Designing an antibody Fv against an Agrococcus Asp23/Gls24 family protein

This site on the Asp23/Gls24 family envelope stress response protein from Agrococcus sets nonpolar helical surface beside charged side chains and an N-terminal loop. Covering nonpolar atoms is generally favorable, but taking water away from a charge has a cost, and an antibody that sits here must balance the two. All structures and binding outcomes described below come from computation, and none has been measured.

Target sequence, possibly a single domain of the protein: MTIPGRVSIEPRAIRSIVEAATAETFRTPAKGVRAKVHDDHGRLELEIATPYGGAEPLLGAAARGRDAVSARASELTGARFDRVRLRITSLTDIDDRRRVE

Starting Fv: VH: QVQLVQSGAEVKKPGSSVKVSCKASGYSLSIRRHSWVRQAPGQGLEYLGYILAILDTLNYNEKFKGRVTITADKSTSTAYMELSSLRSEDTAVYYCARMTLSSAAAHEKDVWGQGTMVTVSS VL: DVVMTQSPLSLPVTLGQPASISCRSSQSLLDSDGNNALNWFQQRPGQSPRRLIYKASNRDSGVPDRFSGSGSGTDFTLKISRVEAEDVGVYYCMQALQLPLTFGQGTKLEIK

Heavy and light chain residues carry the prefixes H: and L:, and residues without a prefix belong to the target. Numbering runs sequentially along each chain and follows no antibody scheme. Each variant is built on, and compared with, the template, meaning the best design so far.

In the starting model, H:Ile31 of CDR-H1 lies against Ala20, Ala21 and Leu76. In CDR-H2, H:Leu52 also meets Leu76, while H:Ile54 and H:Leu55 cover Ile17. Salt bridges join H:Arg32 to Glu24, H:Arg33 to Glu75, and H:Glu108 of CDR-H3 to Arg72.

The first variant, H:R33F + H:A104I, is predicted to bind more tightly. H:Arg33 gives up its salt bridge to Glu75 and its hydrogen bond to that residue's backbone, and the phenylalanine rests on Leu76 instead. In CDR-H3, H:Ala104 only grazes Ala71 and Ser74, and the isoleucine only grazes Met1 and Thr2. The loop's backbone also loses hydrogen bonds to Glu75, while H:Ser102 gains contact with Ile3. Nonpolar packing seems to outweigh the lost polar bonds, though neither mutation is tested alone. This variant becomes the template.

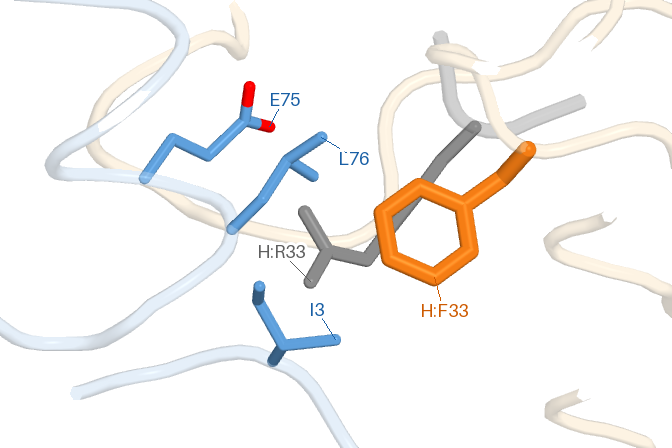
H:R33F beside Ile3, Glu75 and Leu76, with the old side chain in gray, the new one in orange and target residues in blue. Here and below, any dashes link polar atoms that lie close in one sampled model; the text follows the consensus of the predictions, so the two can differ.

H:S28T + H:I54L + H:A105H is far inferior by the score. In the template, H:Ser28 bonds to Glu24 through its backbone, H:Ile54 covers Ile17, and H:Ala105 sits against Glu75. The variant has no reliable model of the complex, so its contacts are unknown. A rigid histidine ring may fit poorly where a methyl group sat, but any of the mutations could be responsible. The template stays.

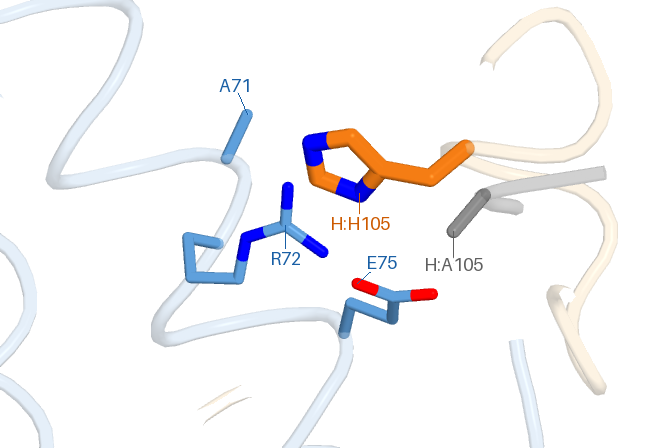
H:A105H with Ala71, Arg72 and Glu75.

H:S28T + H:T57Q + H:T100S is predicted to be helpful. H:Thr28 keeps the backbone hydrogen bond and packing at Glu24 and adds a side-chain hydrogen bond. H:Ser100 bonds to Glu75, where the threonine had no steady partner, and H:Gln57 newly brushes Ile3 and Pro4. H:Phe33 and H:Ser102 also settle against Glu75. Hydroxyls are good donors to carboxylates, which plausibly explains the gain, and all three mutations enter the template. The result also suggests that H:S28T was not the main problem in the previous variant.

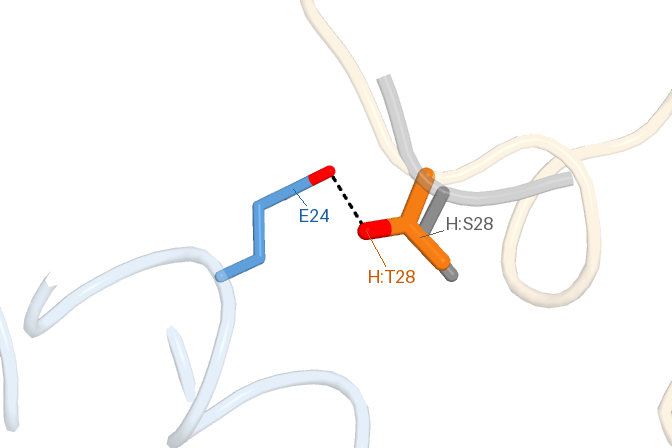
H:S28T next to Glu24.

H:F33Y + H:I54L + L:L99K is predicted to bind more weakly and is set aside. The tyrosine still meets Glu75 and Leu76 but lacks the phenylalanine's contact with Ile3. In CDR-L3, L:Leu99 lies on Pro4, whereas the lysine finds no lasting contact. H:Leu54 covers Ser16 and Ile17 as the isoleucine does, so the likelier cost is lost packing on the target's N-terminal loop.

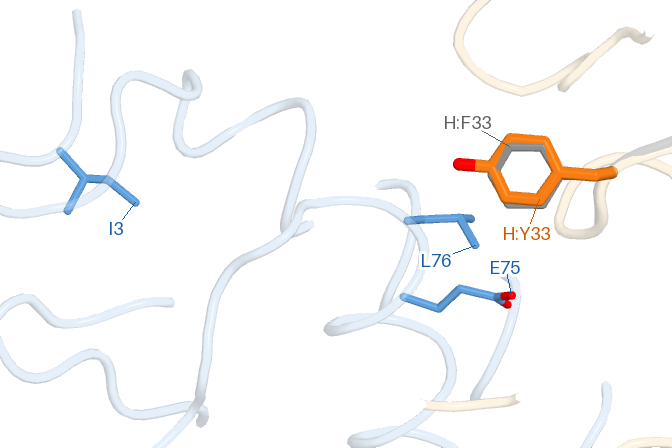
H:F33Y among Ile3, Glu75 and Leu76.

H:Y50A + L:L101F is inferior by the score. H:Tyr50 lightly touches Ile3 and Pro4, and L:Leu101 lightly touches Met1, but neither replacement holds a steady contact. H:Phe33 also loses its packing against Glu75. These marginal residues may help to position their neighbors, and the template keeps both.

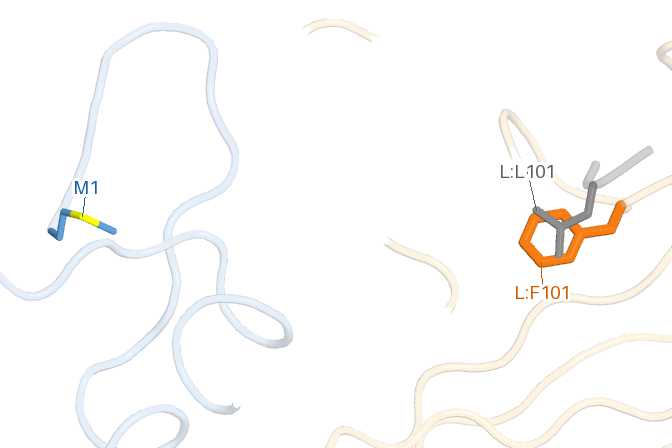
L:L101F near Met1.

H:Q57W + L:D33Y is predicted to be very harmful. H:Gln57 only skims Ile3 and Pro4, while L:Asp33 of CDR-L1 forms a salt bridge with Arg80. The variant cannot be placed on the target with confidence. Tyrosine lacks the charge for that bridge, and tryptophan may crowd the N-terminal loop, but the two effects cannot be separated. Neither mutation is kept.

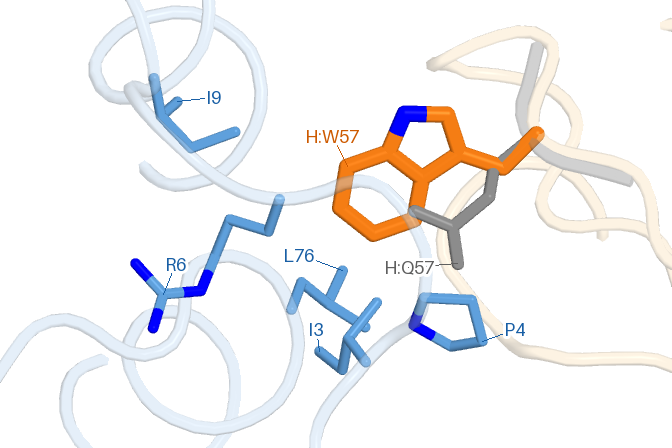
H:Q57W overlaid on the template's pose, with Ile3, Pro4, Arg6, Ile9 and Leu76.

With H:R32E + H:S102H + L:D31L, predicted binding is much weaker, and the template stands. H:Arg32 pairs with Glu24 and lies along Arg72 despite their shared charge. H:Ser102 bonds to Glu75, and L:Asp31 just reaches Met1. No dependable structure shows the replacements. Glutamate might suit Arg72, but it would probably repel Glu24, and histidine may be too large for the serine's place.

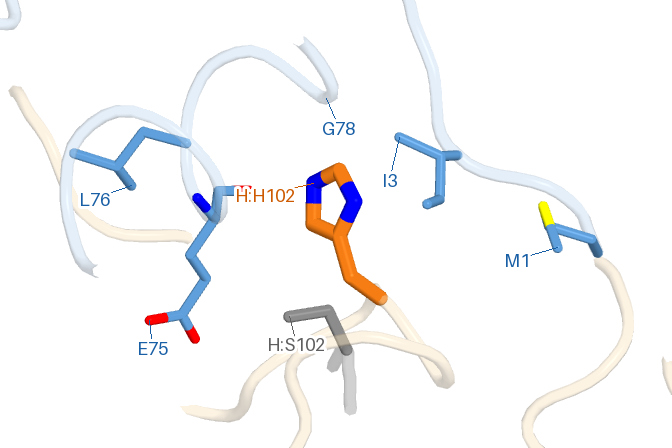
H:S102H with Met1, Ile3, Glu75, Leu76 and Gly78.

H:L101F + H:A105R is predicted to be harmful. H:Phe101 rests on Met1 as the leucine does. H:Arg105 keeps the alanine's contact with Glu75 but brings a positive charge close to Arg72, and no salt bridge to Glu75 appears. The H:Ser100 hydrogen bond is lost too, along with some packing by H:Phe33 and H:Ile104. Repulsion and a disturbed CDR-H3 are reasonable explanations, and the variant is dropped.

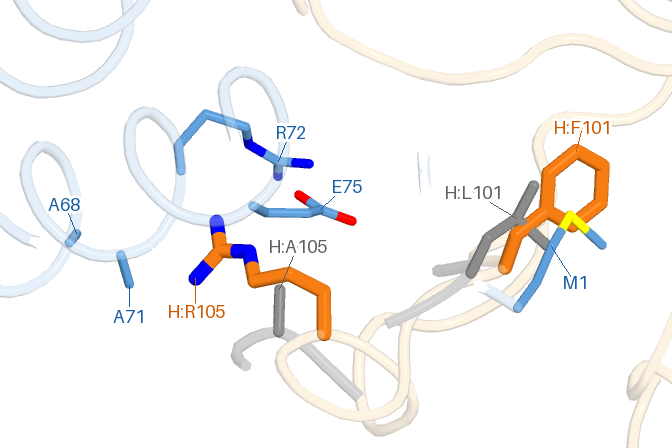
H:L101F + H:A105R with Met1, Ala68, Ala71, Arg72 and Glu75.

By the score, H:Y27N + H:I31Y is far inferior. H:Tyr27 makes only glancing contact with Glu24, whereas H:Ile31 nestles among Ala20, Ala21, Arg72 and Leu76. The variant's binding mode is uncertain, but a long aromatic side chain could well overfill that space between the helices. The template is unchanged.

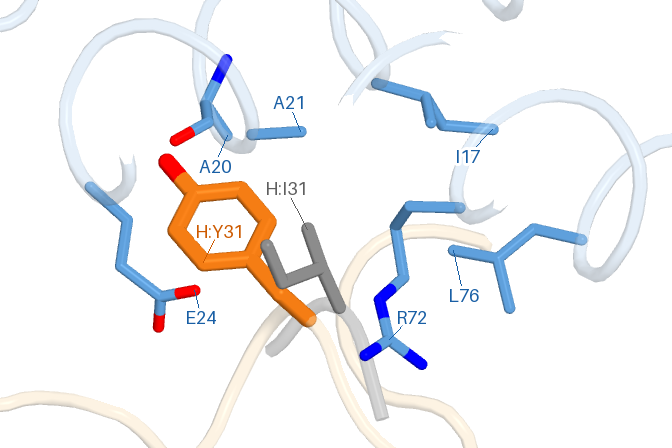
H:I31Y overlaid on the template's pose, with Ile17, Ala20, Ala21, Glu24, Arg72 and Leu76.

H:I31E + H:L52R + H:S102N is predicted to bind much more weakly and is discarded. H:Ile31 and H:Leu52 both cover Leu76, and H:Ser102 bonds to Glu75. No trustworthy pose shows the new contacts. The probable difficulty is that charged side chains now face a largely nonpolar patch, where they would shed water and get little in return.

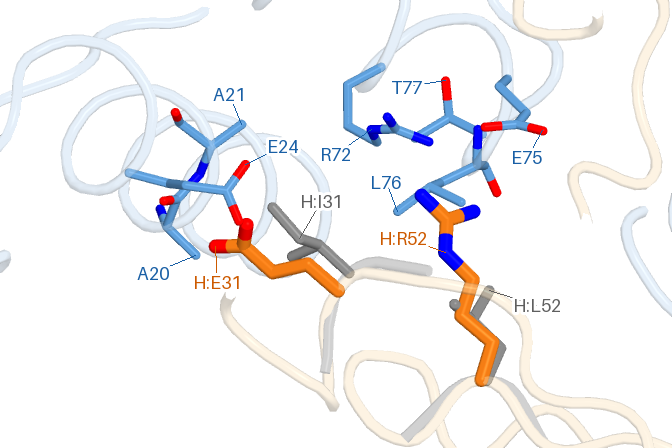
H:I31E + H:L52R overlaid on the template's pose, with target residues including Ala20, Ala21, Arg72 and Leu76.

H:A105L + L:L97I is superior by the score and becomes the template. Where the alanine meets only Glu75, H:Leu105 spans Ala71, Arg72 and Glu75. Arginine and glutamate have hydrocarbon stems, which a leucine can cover without adding a charge. L:Ile97, like the leucine it replaces, hardly touches the N-terminus. Nearby, however, L:Ala96 gains a backbone hydrogen bond with Met1, and both it and L:Leu101 pack against that residue. Together these gains appear to outweigh the loss of the H:Ser102 bond to Glu75 and the L:Leu99 contact with Pro4.

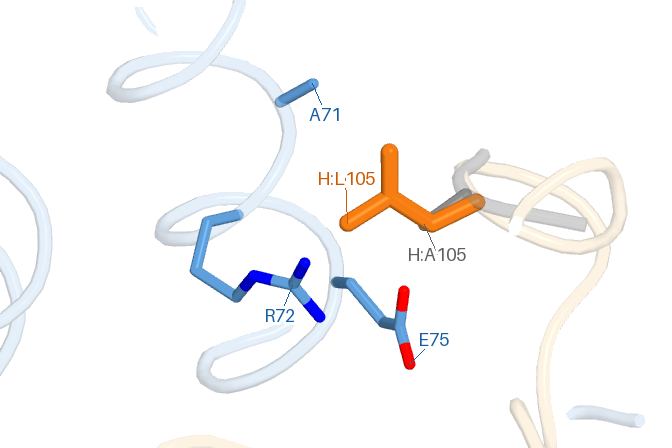
H:A105L beside Ala71, Arg72 and Glu75.

H:Y27K + H:Q57E + H:S100N is predicted to be strongly harmful and is not carried forward. H:Tyr27 and H:Gln57 are peripheral, grazing Glu24 and Arg6 respectively, while H:Ser100 bonds to Glu75. Asparagine may not reproduce that bond, but the variant has no reliable pose, and the old contacts do not readily explain so large a loss.

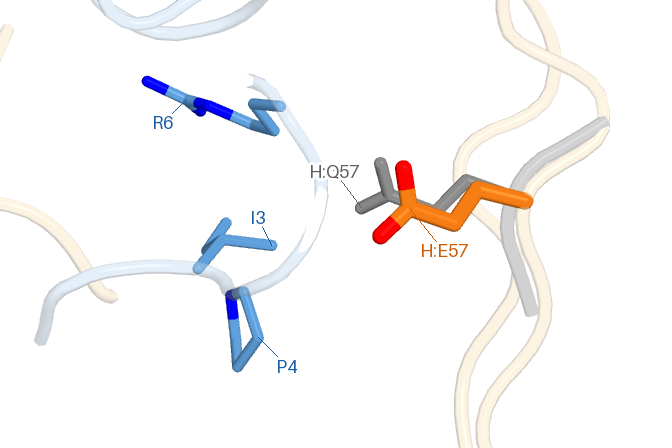
H:Q57E overlaid on the template's pose, with Ile3, Pro4 and Arg6.

H:I104N + H:E108S is predicted to bind far more weakly. In this template H:Ile104 lies across Ala71, Ser74 and Glu75, and H:Glu108 pairs with Arg72. The new contacts cannot be modelled confidently, but asparagine offers less nonpolar surface and serine cannot form a salt bridge. Either loss could matter, and both template residues stay.

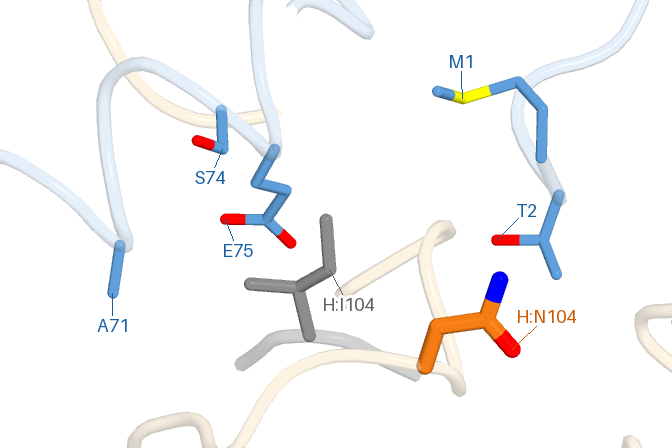
H:I104N with Met1, Thr2, Ala71, Ser74 and Glu75.

H:R32W + H:L52M is greatly inferior by the score, so the template holds. Tryptophan cannot replace the salt bridge from H:Arg32 to Glu24, and the more flexible methionine may cover Leu76 less well than H:Leu52 does. Both ideas rest on the old contacts, since the variant yields no convincing complex.

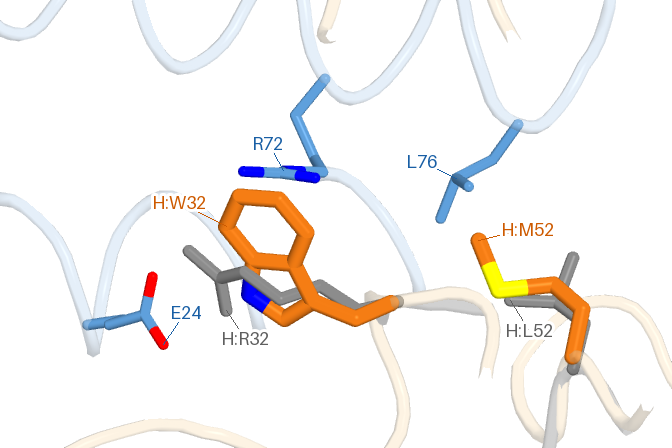
H:R32W + H:L52M overlaid on the template's pose, with Glu24, Arg72 and Leu76.

H:L105T + L:I97V is predicted to bind more weakly. H:Thr105 gains a hydrogen bond to Glu75 but gives up the leucine's reach to Ala71 and Arg72. H:Ser102 regains its bond to Glu75 as H:Ser100 loses its own, and H:Ile104 no longer packs there. L:Val97 brushes only Thr2, and the L:Ala96 backbone bond to Met1 disappears. The added hydrogen bonding apparently does not repay these losses, and the template is retained.

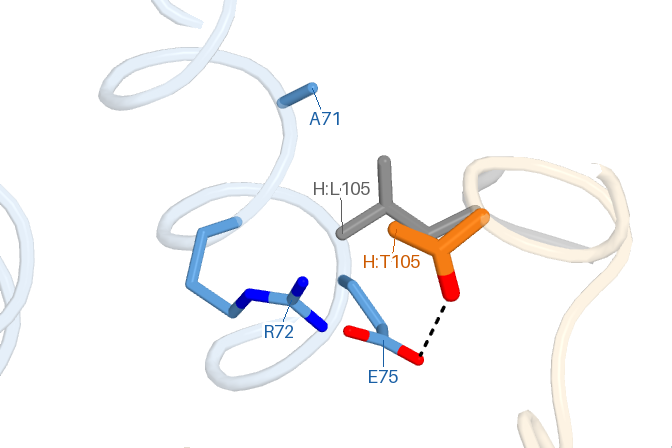
H:L105T with Ala71, Arg72 and Glu75.

H:R32L + H:L55F is predicted to be very harmful and is rejected. Leucine removes the charge that pairs H:Arg32 with Glu24, and phenylalanine puts a wider group where H:Leu55 meets Ile17. The resulting contacts are unresolved. Every variant that replaces H:Arg32 fares much worse, which points to its salt bridge, although each also carries other mutations.

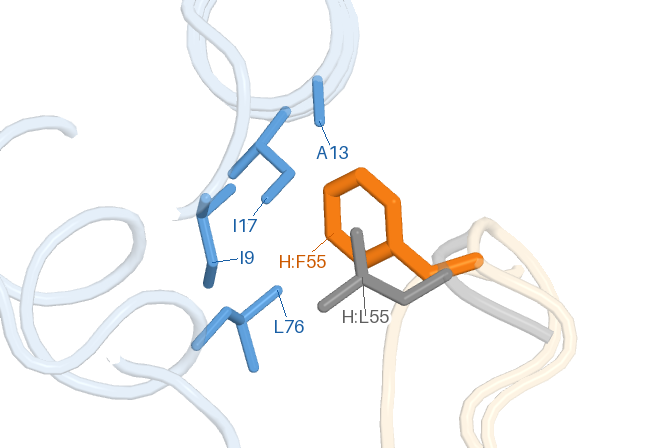
H:L55F overlaid on the template's pose, with Ile9, Ala13, Ile17 and Leu76.

The best design overall is the template carrying H:S28T + H:R33F + H:T57Q + H:T100S + H:A104I + H:A105L + L:L97I. It is predicted to bind much more tightly than the starting Fv, and its interface is modelled with confidence.

Final Fv: VH: QVQLVQSGAEVKKPGSSVKVSCKASGYTLSIRFHSWVRQAPGQGLEYLGYILAILDQLNYNEKFKGRVTITADKSTSTAYMELSSLRSEDTAVYYCARMSLSSILAHEKDVWGQGTMVTVSS VL: DVVMTQSPLSLPVTLGQPASISCRSSQSLLDSDGNNALNWFQQRPGQSPRRLIYKASNRDSGVPDRFSGSGSGTDFTLKISRVEAEDVGVYYCMQAIQLPLTFGQGTKLEIK

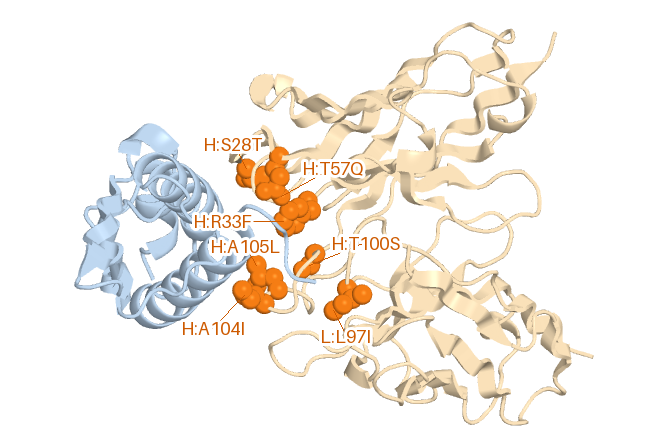
The whole final complex, with the target in pale blue, the Fv in pale orange and side chains that differ from the start as orange spheres.

Because the mutations come in groups, the preferences at single positions are inferences. The predictions favor a nonpolar center, with H:Ile31, H:Phe33 and H:Leu52 around Leu76, and H:Ile54 and H:Leu55 over Ile17. They also favor branched aliphatic side chains, H:Ile104 and H:Leu105, along the helix from Ala71 to Glu75. The target's charges are best met by H:Arg32 at Glu24 and H:Glu108 at Arg72, with the small hydroxyl residues H:Thr28 and H:Ser100 bonding to Glu24 and Glu75. At the N-terminus, the L:Ala96 backbone and the side chains of H:Leu101, L:Leu99 and L:Leu101 hold Met1.

The predictions disfavor charges or larger aromatic groups in the nonpolar center, removal of the salt bridges to Glu24 and Arg72, and polar or positive side chains in place of H:Leu105. Glu75 does not appear to need a salt bridge, since the favored design meets it with close packing and a neutral hydrogen bond donor.